Sequence Changes in a Three-Helix Minibinder Against a Rhodanese Domain-Containing Protein

The target is a rhodanese domain-containing protein from Hyphomonadaceae, and the sequence used may be one domain of a longer chain. Rhodanese domains are best known for sulfur-transfer chemistry. The binder is a minibinder of 73 residues. All structures and outcomes below are computed, and no experiment has yet tested any of these effects.

Target sequence: MGLFDKLFGGSSRPAIPQIDPADANDRVRKKQLILVDVRTESEWESGIPKGAHTVTLGDPRMVDTIYGFMKEDASAPVAVICRSGMRSGRAAKLLAGAGFTDVSNVRGGMMAWTAANLPVKQYRK

Starting binder sequence: SEEEEEEYKRRFEEFKRRIKEEYGLELNVELEFTKRALKRQYKIAKGLMKKAGVPEEVLEELKRFFEEIMRSQ

Folding the sequences together gives this model.
Amino acid sequence: MGLFDKLFGGSSRPAIPQIDPADANDRVRKKQLILVDVRTESEWESGIPKGAHTVTLGDPRMVDTIYGFMKEDASAPVAVICRSGMRSGRAAKLLAGAGFTDVSNVRGGMMAWTAANLPVKQYRK
Amino acid sequence: SEEEEEEYKRRFEEFKRRIKEEYGLELNVELEFTKRALKRQYKIAKGLMKKAGVPEEVLEELKRFFEEIMRSQ
């Protein structure tokens, strides 16, 4: 245990990489990234990133569901997005702890996504 | 019990260290002691190990380890 851990009282787990919304969008369009919106269903009703999958952070099947989106390849690149980046940061840590090897958090969430005028689509139940 | 779960965690950490040393695979699977989580953890670990070229006898070792945990639950 290092001095950093004592001063901040938390575990010293590796930080989840952040990905900018524009870069995430480009990679999703090129089919080089699986993007997952982990907000609530009511939030999805206002729109989700074009090309994104949906599963809420509170879903007990979230990790299994995302694994399915990745065609059962835990090494495939995946990014998670929420409103501001906080919930998706927690989702990313859960994925990393489940063995996913290439997990990113979308910097600034949907707030940054919409501020950058990136494409959104209608959520269909 | 918590004591049994901690022993399984120690055994799995040793297994992961061996896989990293012998095959270069950093296996970041953390044990969670529910039936659903154990099934998922086994599936993910097996898939990553197969992709890394881990031999069948070591894959069988993984299978027996998870079966042992499942029986103890």
């Amino acid at each position: 245990m290092g001095l950093f851990d004592k001063l901040f009282g938390g575990s010293s787990r590796p930080a989840i990489p952040q990905i900018d919304p524009a870069d995430a969008n480009d990679r999703v369009r090129k089919k080089q990234l699986i993007l997952v919106d982990v907000r609530t269903e009511s939030e999805w009703e206002s729109g989700i990133p074009k090309g994104a999958h949906t599963v809420t952070l509170g879903d007990p099947r979230m990790v299994d569901t995302i694994y399915g989106f990745m065609k059962e390849d835990a090494s495939a690149p995946v990014a998670v997005i929420c409103r501001s980046g906080m919930r998706s940061g927690r989702a990313a840590k859960l994925l990393a702890g489940a063995g996913f090897t290439d997990v990113s958090n979308v910097r600034g969430g949907m707030m940054a996504w919409t501020a950058a005028n990136l494409p959104v689509k209608q959520y269909r139940k | 019990s918590e004591e049994e779960e901690e022993e399984y965690k120690r055994r799995f950490e040793e297994f992961k260290r061996r896989i990293k040393e012998e095959y270069g695979l950093e296996l970041n699977v953390e044990l969670e002691f529910t039936k659903r989580a154990l099934k998922r953890q086994y599936k993910i670990a097996k898939g990553l190990m197969k992709k890394a070229g881990v031999p069948e006898e070591v894959l069988e070792e993984l299978k027996r380890f998870f079966e042992e945990i499942m029986r103890s639950q």

The starting design meets the target through two neighbouring elements, a loop at positions 28 to 30 and helix 2. In the loop, the backbones of N28 and E30 hydrogen-bond to the backbones of target G99 and G97. Along helix 2, R40 lies against target V63 and D64 and forms a salt bridge with D64. I44 packs on target Y67, G99 and F100, and L48 on target A74 and T101. K43 pairs with target E72, while K51 pairs with target D73 and hydrogen-bonds to S75. One contact looks unfavourable: R36 sits close to target R61, which carries the same charge.

Each variant below is compared with the reference, meaning the best design so far. The starting design is the first reference.

1. The first substitution is L to M at position 48 on the binder: binding is predicted to go down against the reference, which is retained. In the reference, L48 on helix 2 packs on target A74 and T101. The variant gives no reliable pose, so its new contacts cannot be read. Both side chains are apolar and similar in size, so the loss may reflect a poorer fit of the more flexible methionine.

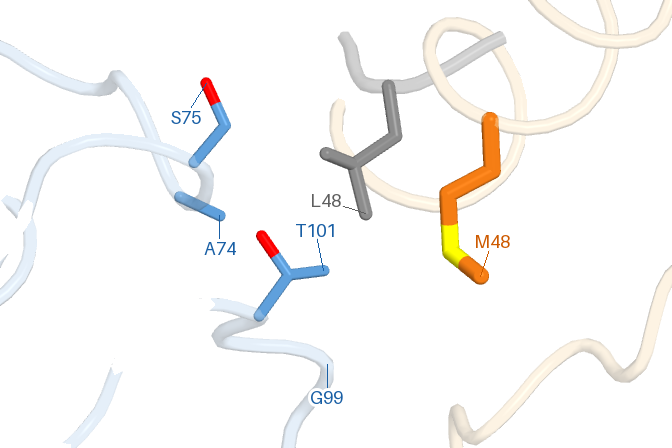
Close-up of L to M at position 48, with the old side chain in gray, the new one in orange and target residues A74, S75, G99 and T101 in blue. Only one of the repeated predictions is pictured each time, with dashes for its possible hydrogen bonds; the discussion ignores those that don't recur across predictions.

2. Four substitutions on helix 2 come together: R to P at position 36, R to E at 40, I to V at 44 and K to L at 51. When they are applied, contact with the target should weaken greatly, and the reference stands. They replace the arginine near target R61, the salt bridge to D64, the packing on Y67, G99 and F100, and the polar contacts with D73 and S75. Proline tends to disrupt helices, and glutamate would bring negative charge towards D64, so either may contribute. The variant has no dependable pose, and the loss cannot be assigned to any one change.

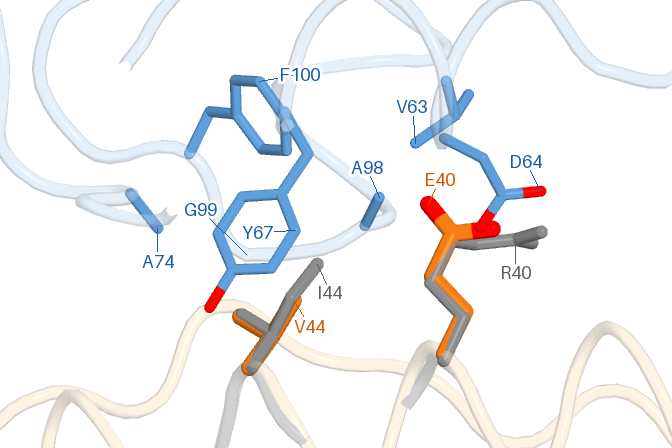
Close-up of I to V at position 44 and R to E at position 40, laid onto the earlier design's pose, with target residues V63, D64, Y67, A74, A98, G99 and F100.

3. The next variant carries only K to L at position 51, and its predicted affinity reads far down. The reference is unchanged. K51, on helix 2, forms a salt bridge with target D73 and a hydrogen bond to S75. Leucine can form neither with its side chain, which probably accounts for the loss, although the variant's own pose is uncertain. This single change is enough for a large predicted drop, but the other three substitutions of the previous variant remain unjudged.

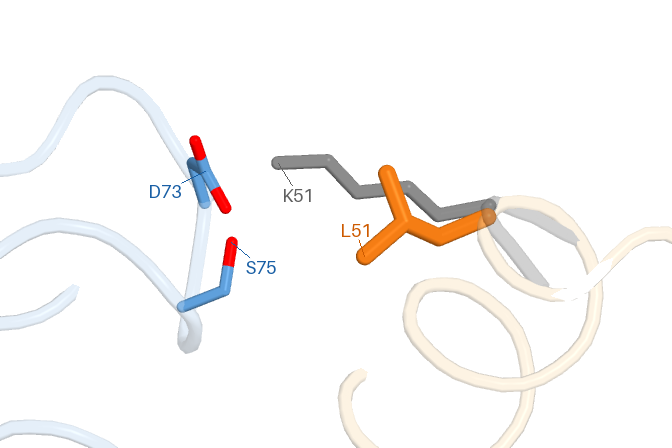
Close-up of K to L at position 51, laid onto the earlier design's pose, with target residues D73 and S75.

4. The variant with M to L at position 70 is predicted to bring no gain and no loss, and it is not carried forward. Position 70 lies on helix 3 and has no steady contact with the target before or after the change. One apolar side chain replaces another of similar size away from the interface, which is consistent with the flat result.

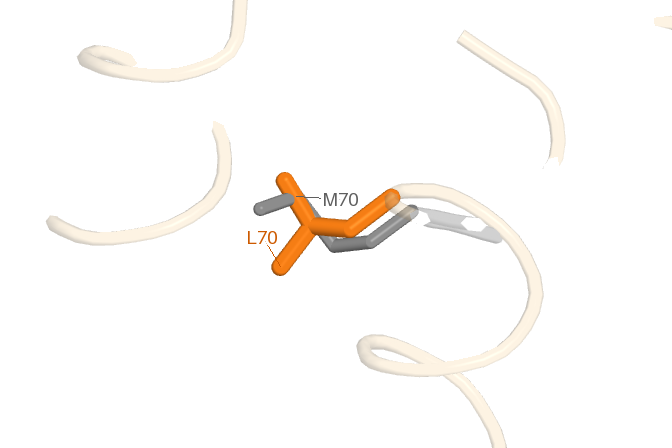
Close-up of M to L at position 70, where no target residue is close enough to be drawn.

5. With K to I at position 43 on the binder, binding is predicted to fall far below the reference, which stays in place. K43 on helix 2 forms a salt bridge with target E72. Isoleucine is apolar and cannot answer that negative charge, a likely reason for the drop. No trustworthy pose is available to show what isoleucine does instead.

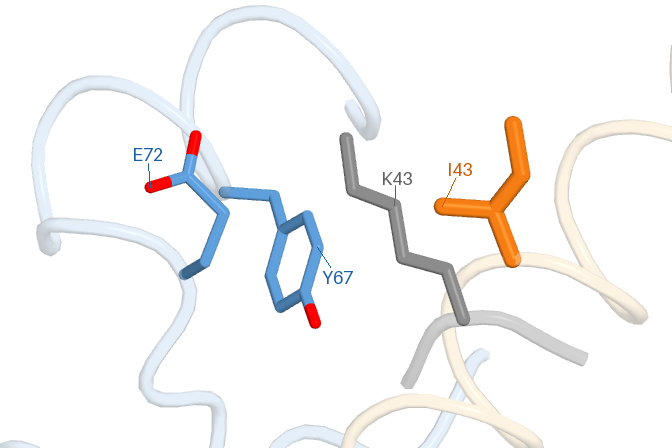
Close-up of K to I at position 43, with target residues Y67 and E72.

6. This variant combines V to M at position 29, E to N at 30, I to L at 44 and L to I at 48. When all four are applied, contact with the target should weaken greatly, so the reference is kept. In the reference, V29 makes only slight contact with target G97, A98 and G99, and the backbone of E30 bonds to that of G97. I44 and L48 supply apolar packing from helix 2. Three of the changes swap one apolar side chain for another, so altered shape may matter, but E to N also removes a charge. Without a confident pose or single variants, the cause stays open.

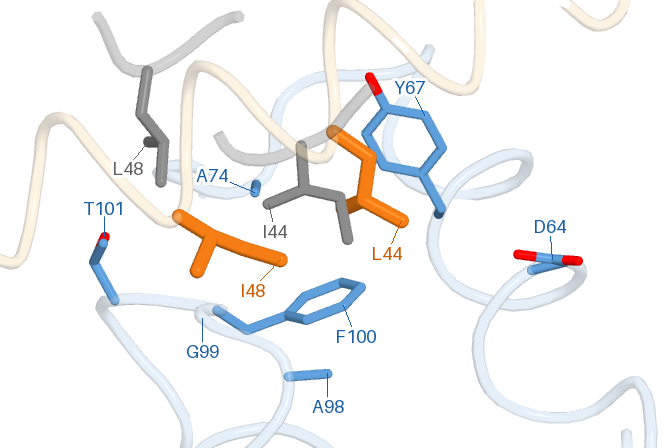
Close-up of I to L at position 44 and L to I at position 48, with target residues D64, Y67, A74, A98, G99, F100 and T101.

7. Position 51 is tested again, now with K to A, and the predicted affinity again reads far down. The reference does not change. Alanine is small and uncharged, so its side chain can replace neither the salt bridge to target D73 nor the hydrogen bond to S75. The result matches that of leucine at this position, which suggests that the lost charge matters more than the size of the replacement. The pose is again unclear.

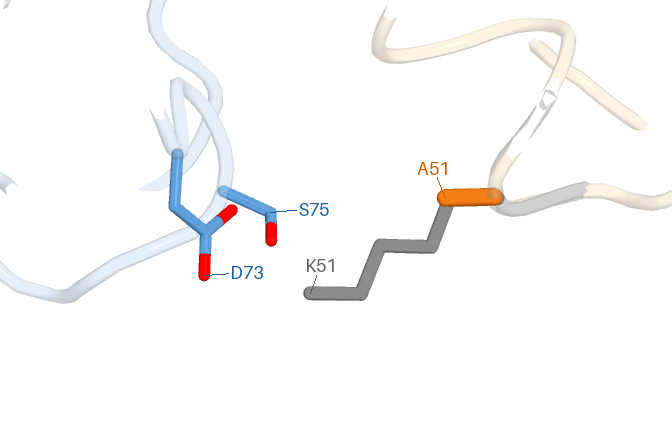
Close-up of K to A at position 51, laid onto the earlier design's pose, with target residues D73 and S75.

8. The variant with R to W at position 36 is predicted to give neither gain nor loss, and it is not adopted. The arginine sits near target R61, where like charges should repel. Tryptophan removes that clash and packs on target R61 and D64, while L48 gains contact with S75. However, the backbone hydrogen bond from E30 to target G97 disappears. These gains and losses may offset each other.

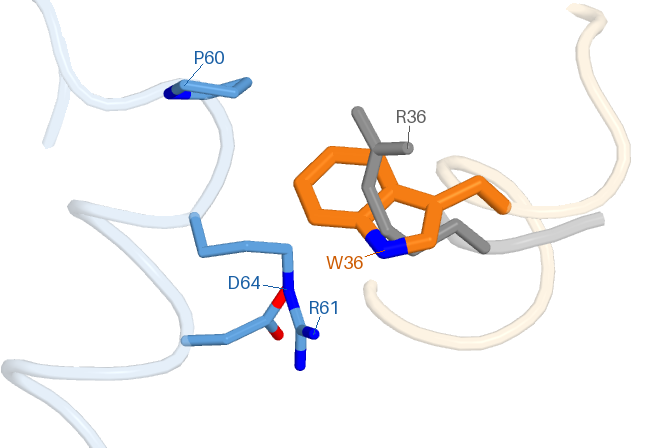
Close-up of R to W at position 36, with target residues P60, R61 and D64.

9. With K to Y at position 43 on the binder, binding is predicted to go far down against the reference, which remains as it was. Tyrosine is large and aromatic and can form hydrogen bonds, but it lacks the positive charge that lysine offers target E72. As isoleucine fares equally badly here, loss of that charge is the simplest explanation. The variant's contacts cannot be read with confidence.

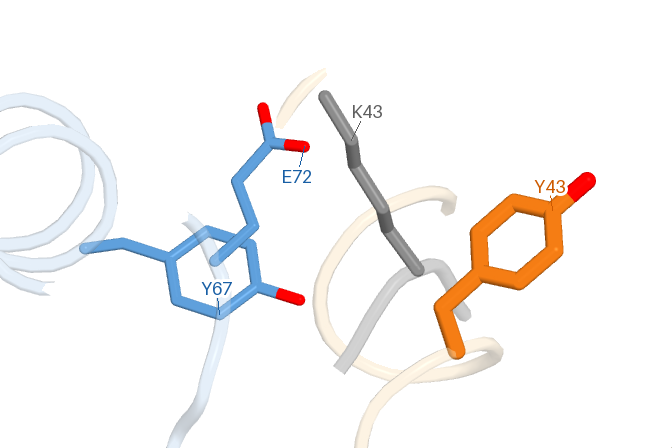
Close-up of K to Y at position 43, with target residues Y67 and E72.

10. When K to E is applied at position 51, contact with the target should weaken, and the reference is retained. Glutamate reverses the charge, placing a negative side chain where lysine pairs with the negative target D73, so repulsion is a plausible cause. The predicted loss is nevertheless smaller than with leucine or alanine. With no reliable pose, the contacts do not explain that ranking.

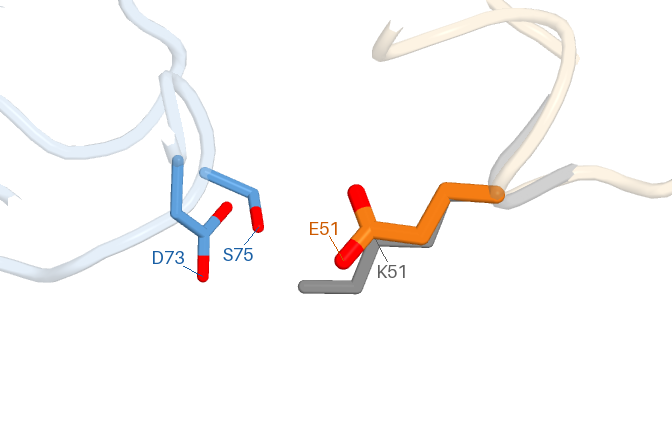
Close-up of K to E at position 51, laid onto the earlier design's pose, with target residues D73 and S75.

11. The substitution is V to I at position 29, and the predicted affinity reads up. This variant becomes the new reference. Residue 29 lies in the loop, and its contact with target G97, A98 and G99 is slight both before and after. The visible gain is next door, where the side chain of N28 now hydrogen-bonds to the backbone of target A96. The slightly larger apolar side chain may help settle the loop.

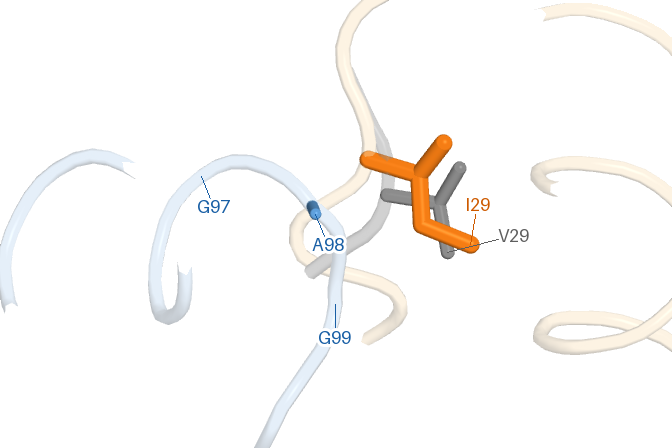
Close-up of V to I at position 29, with target residues G97, A98 and G99.

12. The variant with N to D at position 28 is a drop, predicted to bind worse than the new reference, which is kept. N28 has two links to the target: a side-chain hydrogen bond to the backbone of A96 and a backbone bond to that of G99. With aspartate, only the G99 bond remains. Losing the A96 bond probably explains the decline.

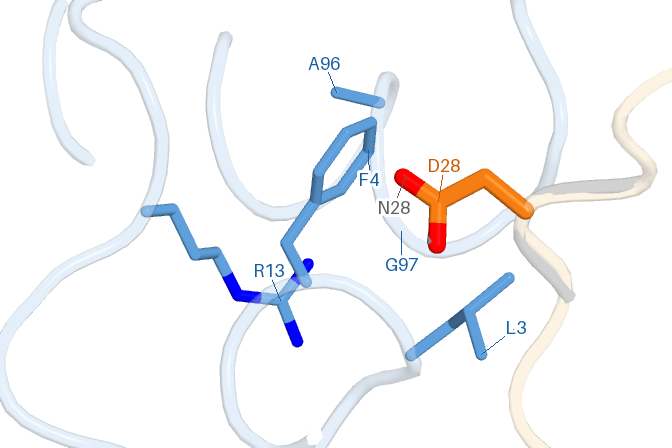
Close-up of N to D at position 28, with target residues L3, F4, R13, A96 and G97.

13. With R to M at position 40 on the binder, binding is predicted to go up against the reference, and this variant takes its place. The arginine packs on target V63 and D64 and forms a salt bridge with D64. Methionine gives up the salt bridge and packs on D64 and Y67. Nearby, I29 now packs on target G99, and I44 reaches A98. The added apolar contact, including that with aromatic Y67, may outweigh the lost charge pair.

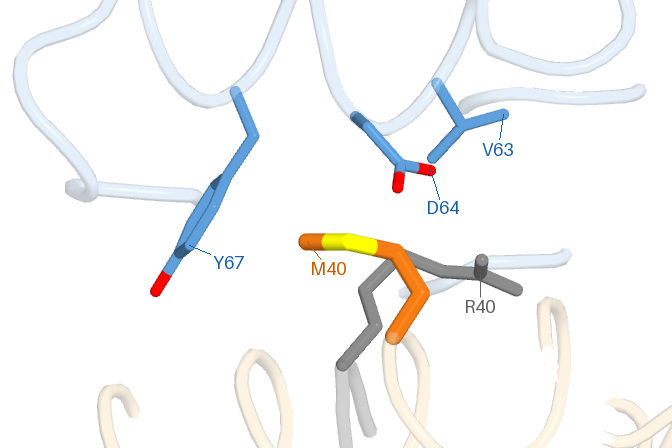
Close-up of R to M at position 40, with target residues V63, D64 and Y67.

14. N to D at position 28 is now tried on the updated reference. When it is applied, contact with the target should weaken, so the reference stands. N28 here meets the target through its backbone bond to G99. Aspartate loses that bond but forms a salt bridge with target R13, a sensible pairing of opposite charges. L48 also loses its contact with S75. The new salt bridge apparently does not repay these losses.

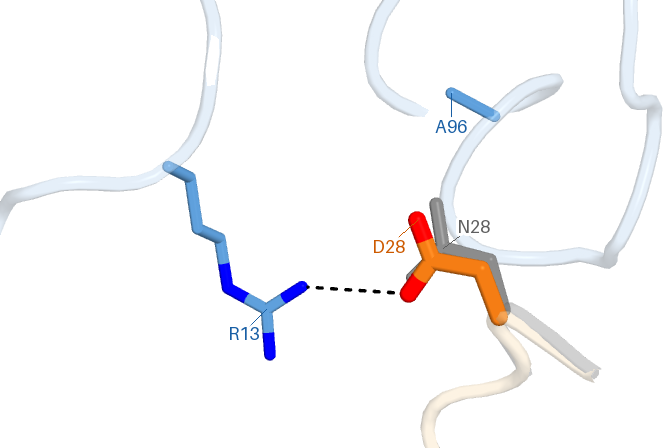
Close-up of N to D at position 28, with target residues R13 and A96.

15. For L to E at position 48, the predicted affinity reads far down, and the reference is unchanged. In the current reference, L48 packs on target A74, S75 and T101. Glutamate puts a charge where an apolar side chain had been packing, which is probably costly. No confident pose shows where the new side chain goes.

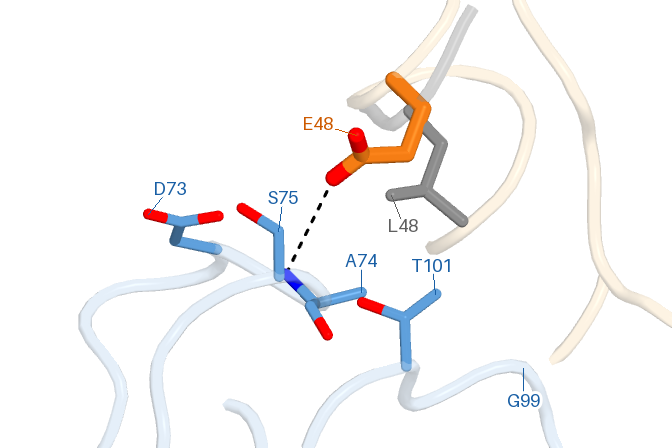
Close-up of L to E at position 48, with target residues D73, A74, S75, G99 and T101.

16. The variant with K to L at position 20 is predicted to yield no gain and no loss, and it is not carried forward. Position 20 is on helix 1, and neither side chain keeps a steady contact with the target. A change from charged to apolar is drastic in itself, but away from the interface it seems to matter little to binding.

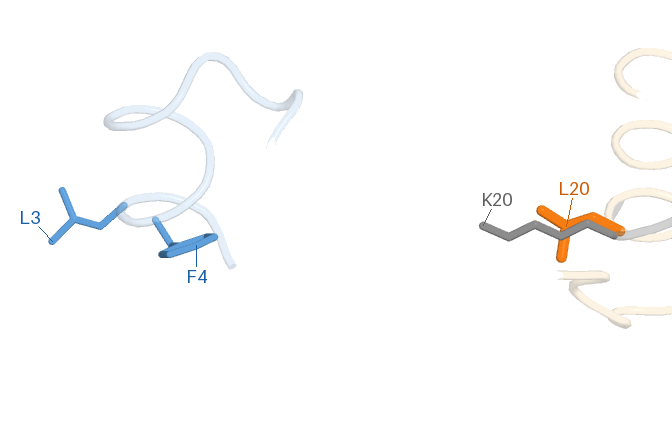
Close-up of K to L at position 20, with target residues L3 and F4.

17. Four substitutions are combined: N to D at position 28, E to D at 30, Q to A at 41 and M to L at 70. With these on the binder, binding is predicted to go far up against the reference, and the variant replaces it. D28 and D30 both form salt bridges with target R13, and D28 also packs on it. The backbone bond from residue 30 to G97 persists, while that from residue 28 to G99 is lost. Positions 41 and 70 have no steady target contact. The paired negative charges facing R13 may drive the gain, but E to D and Q to A are never tested alone, so the credit stays shared.

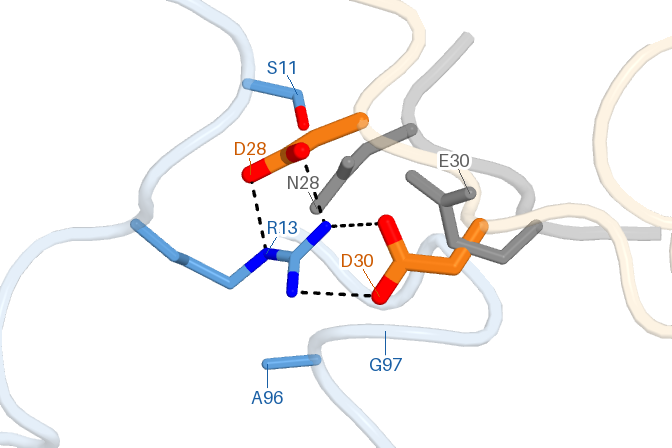
Close-up of N to D at position 28 and E to D at position 30, with target residues S11, R13, A96 and G97.

This last variant is the best design overall, and it is predicted to bind far better than the starting design. It differs from it at positions 28, 29, 30, 40, 41 and 70.

Final binder sequence: SEEEEEEYKRRFEEFKRRIKEEYGLELDIDLEFTKRALKMAYKIAKGLMKKAGVPEEVLEELKRFFEEILRSQ

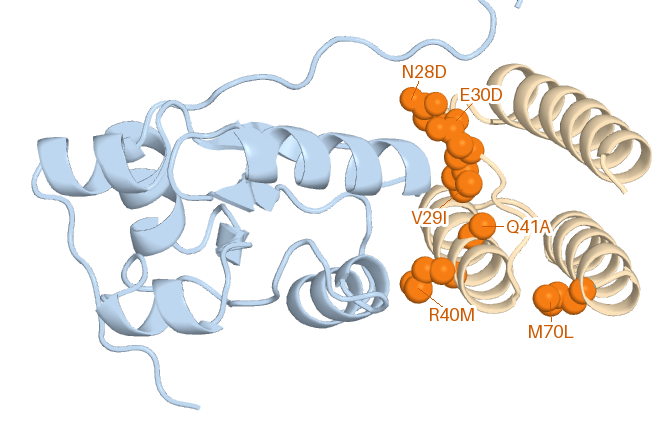
The whole final complex, with the target in pale blue, the binder in pale orange and the side chains that differ from the start shown as orange spheres.

Taken together, the predictions favor a binder that matches apolar packing and charge to separate parts of this site. On helix 2, position 44 carries an isoleucine against target Y67, A98, G99 and F100. Its replacements are tried only in groups, so the case for keeping it is suggestive. Position 48 favors leucine against target A74 and T101: methionine is predicted to be worse and glutamate far worse, while isoleucine is tried only among other changes. At position 40, methionine against D64 and Y67 is preferred to arginine, even at the cost of a salt bridge.

Position 51 needs a lysine facing target D73 and S75, since leucine, alanine and glutamate all lower the predicted binding. Lysine is also favored at position 43, where isoleucine and tyrosine both fare far worse, although its pairing with E72 is not among the contacts of the final complex. At position 36, arginine still sits near target R61, and tryptophan offers no net gain.

In the loop, isoleucine at position 29 is favored over valine. Aspartates at positions 28 and 30 can together face target R13, but aspartate at 28 alone is predicted to hurt in both backgrounds tried. The pair is therefore better treated as a unit, with some doubt about what else contributed. What to avoid is clearest on helix 2: removing the lysines, or placing a charge at position 48. Changes at positions 20 and 70, away from the target, are expected to do little by themselves.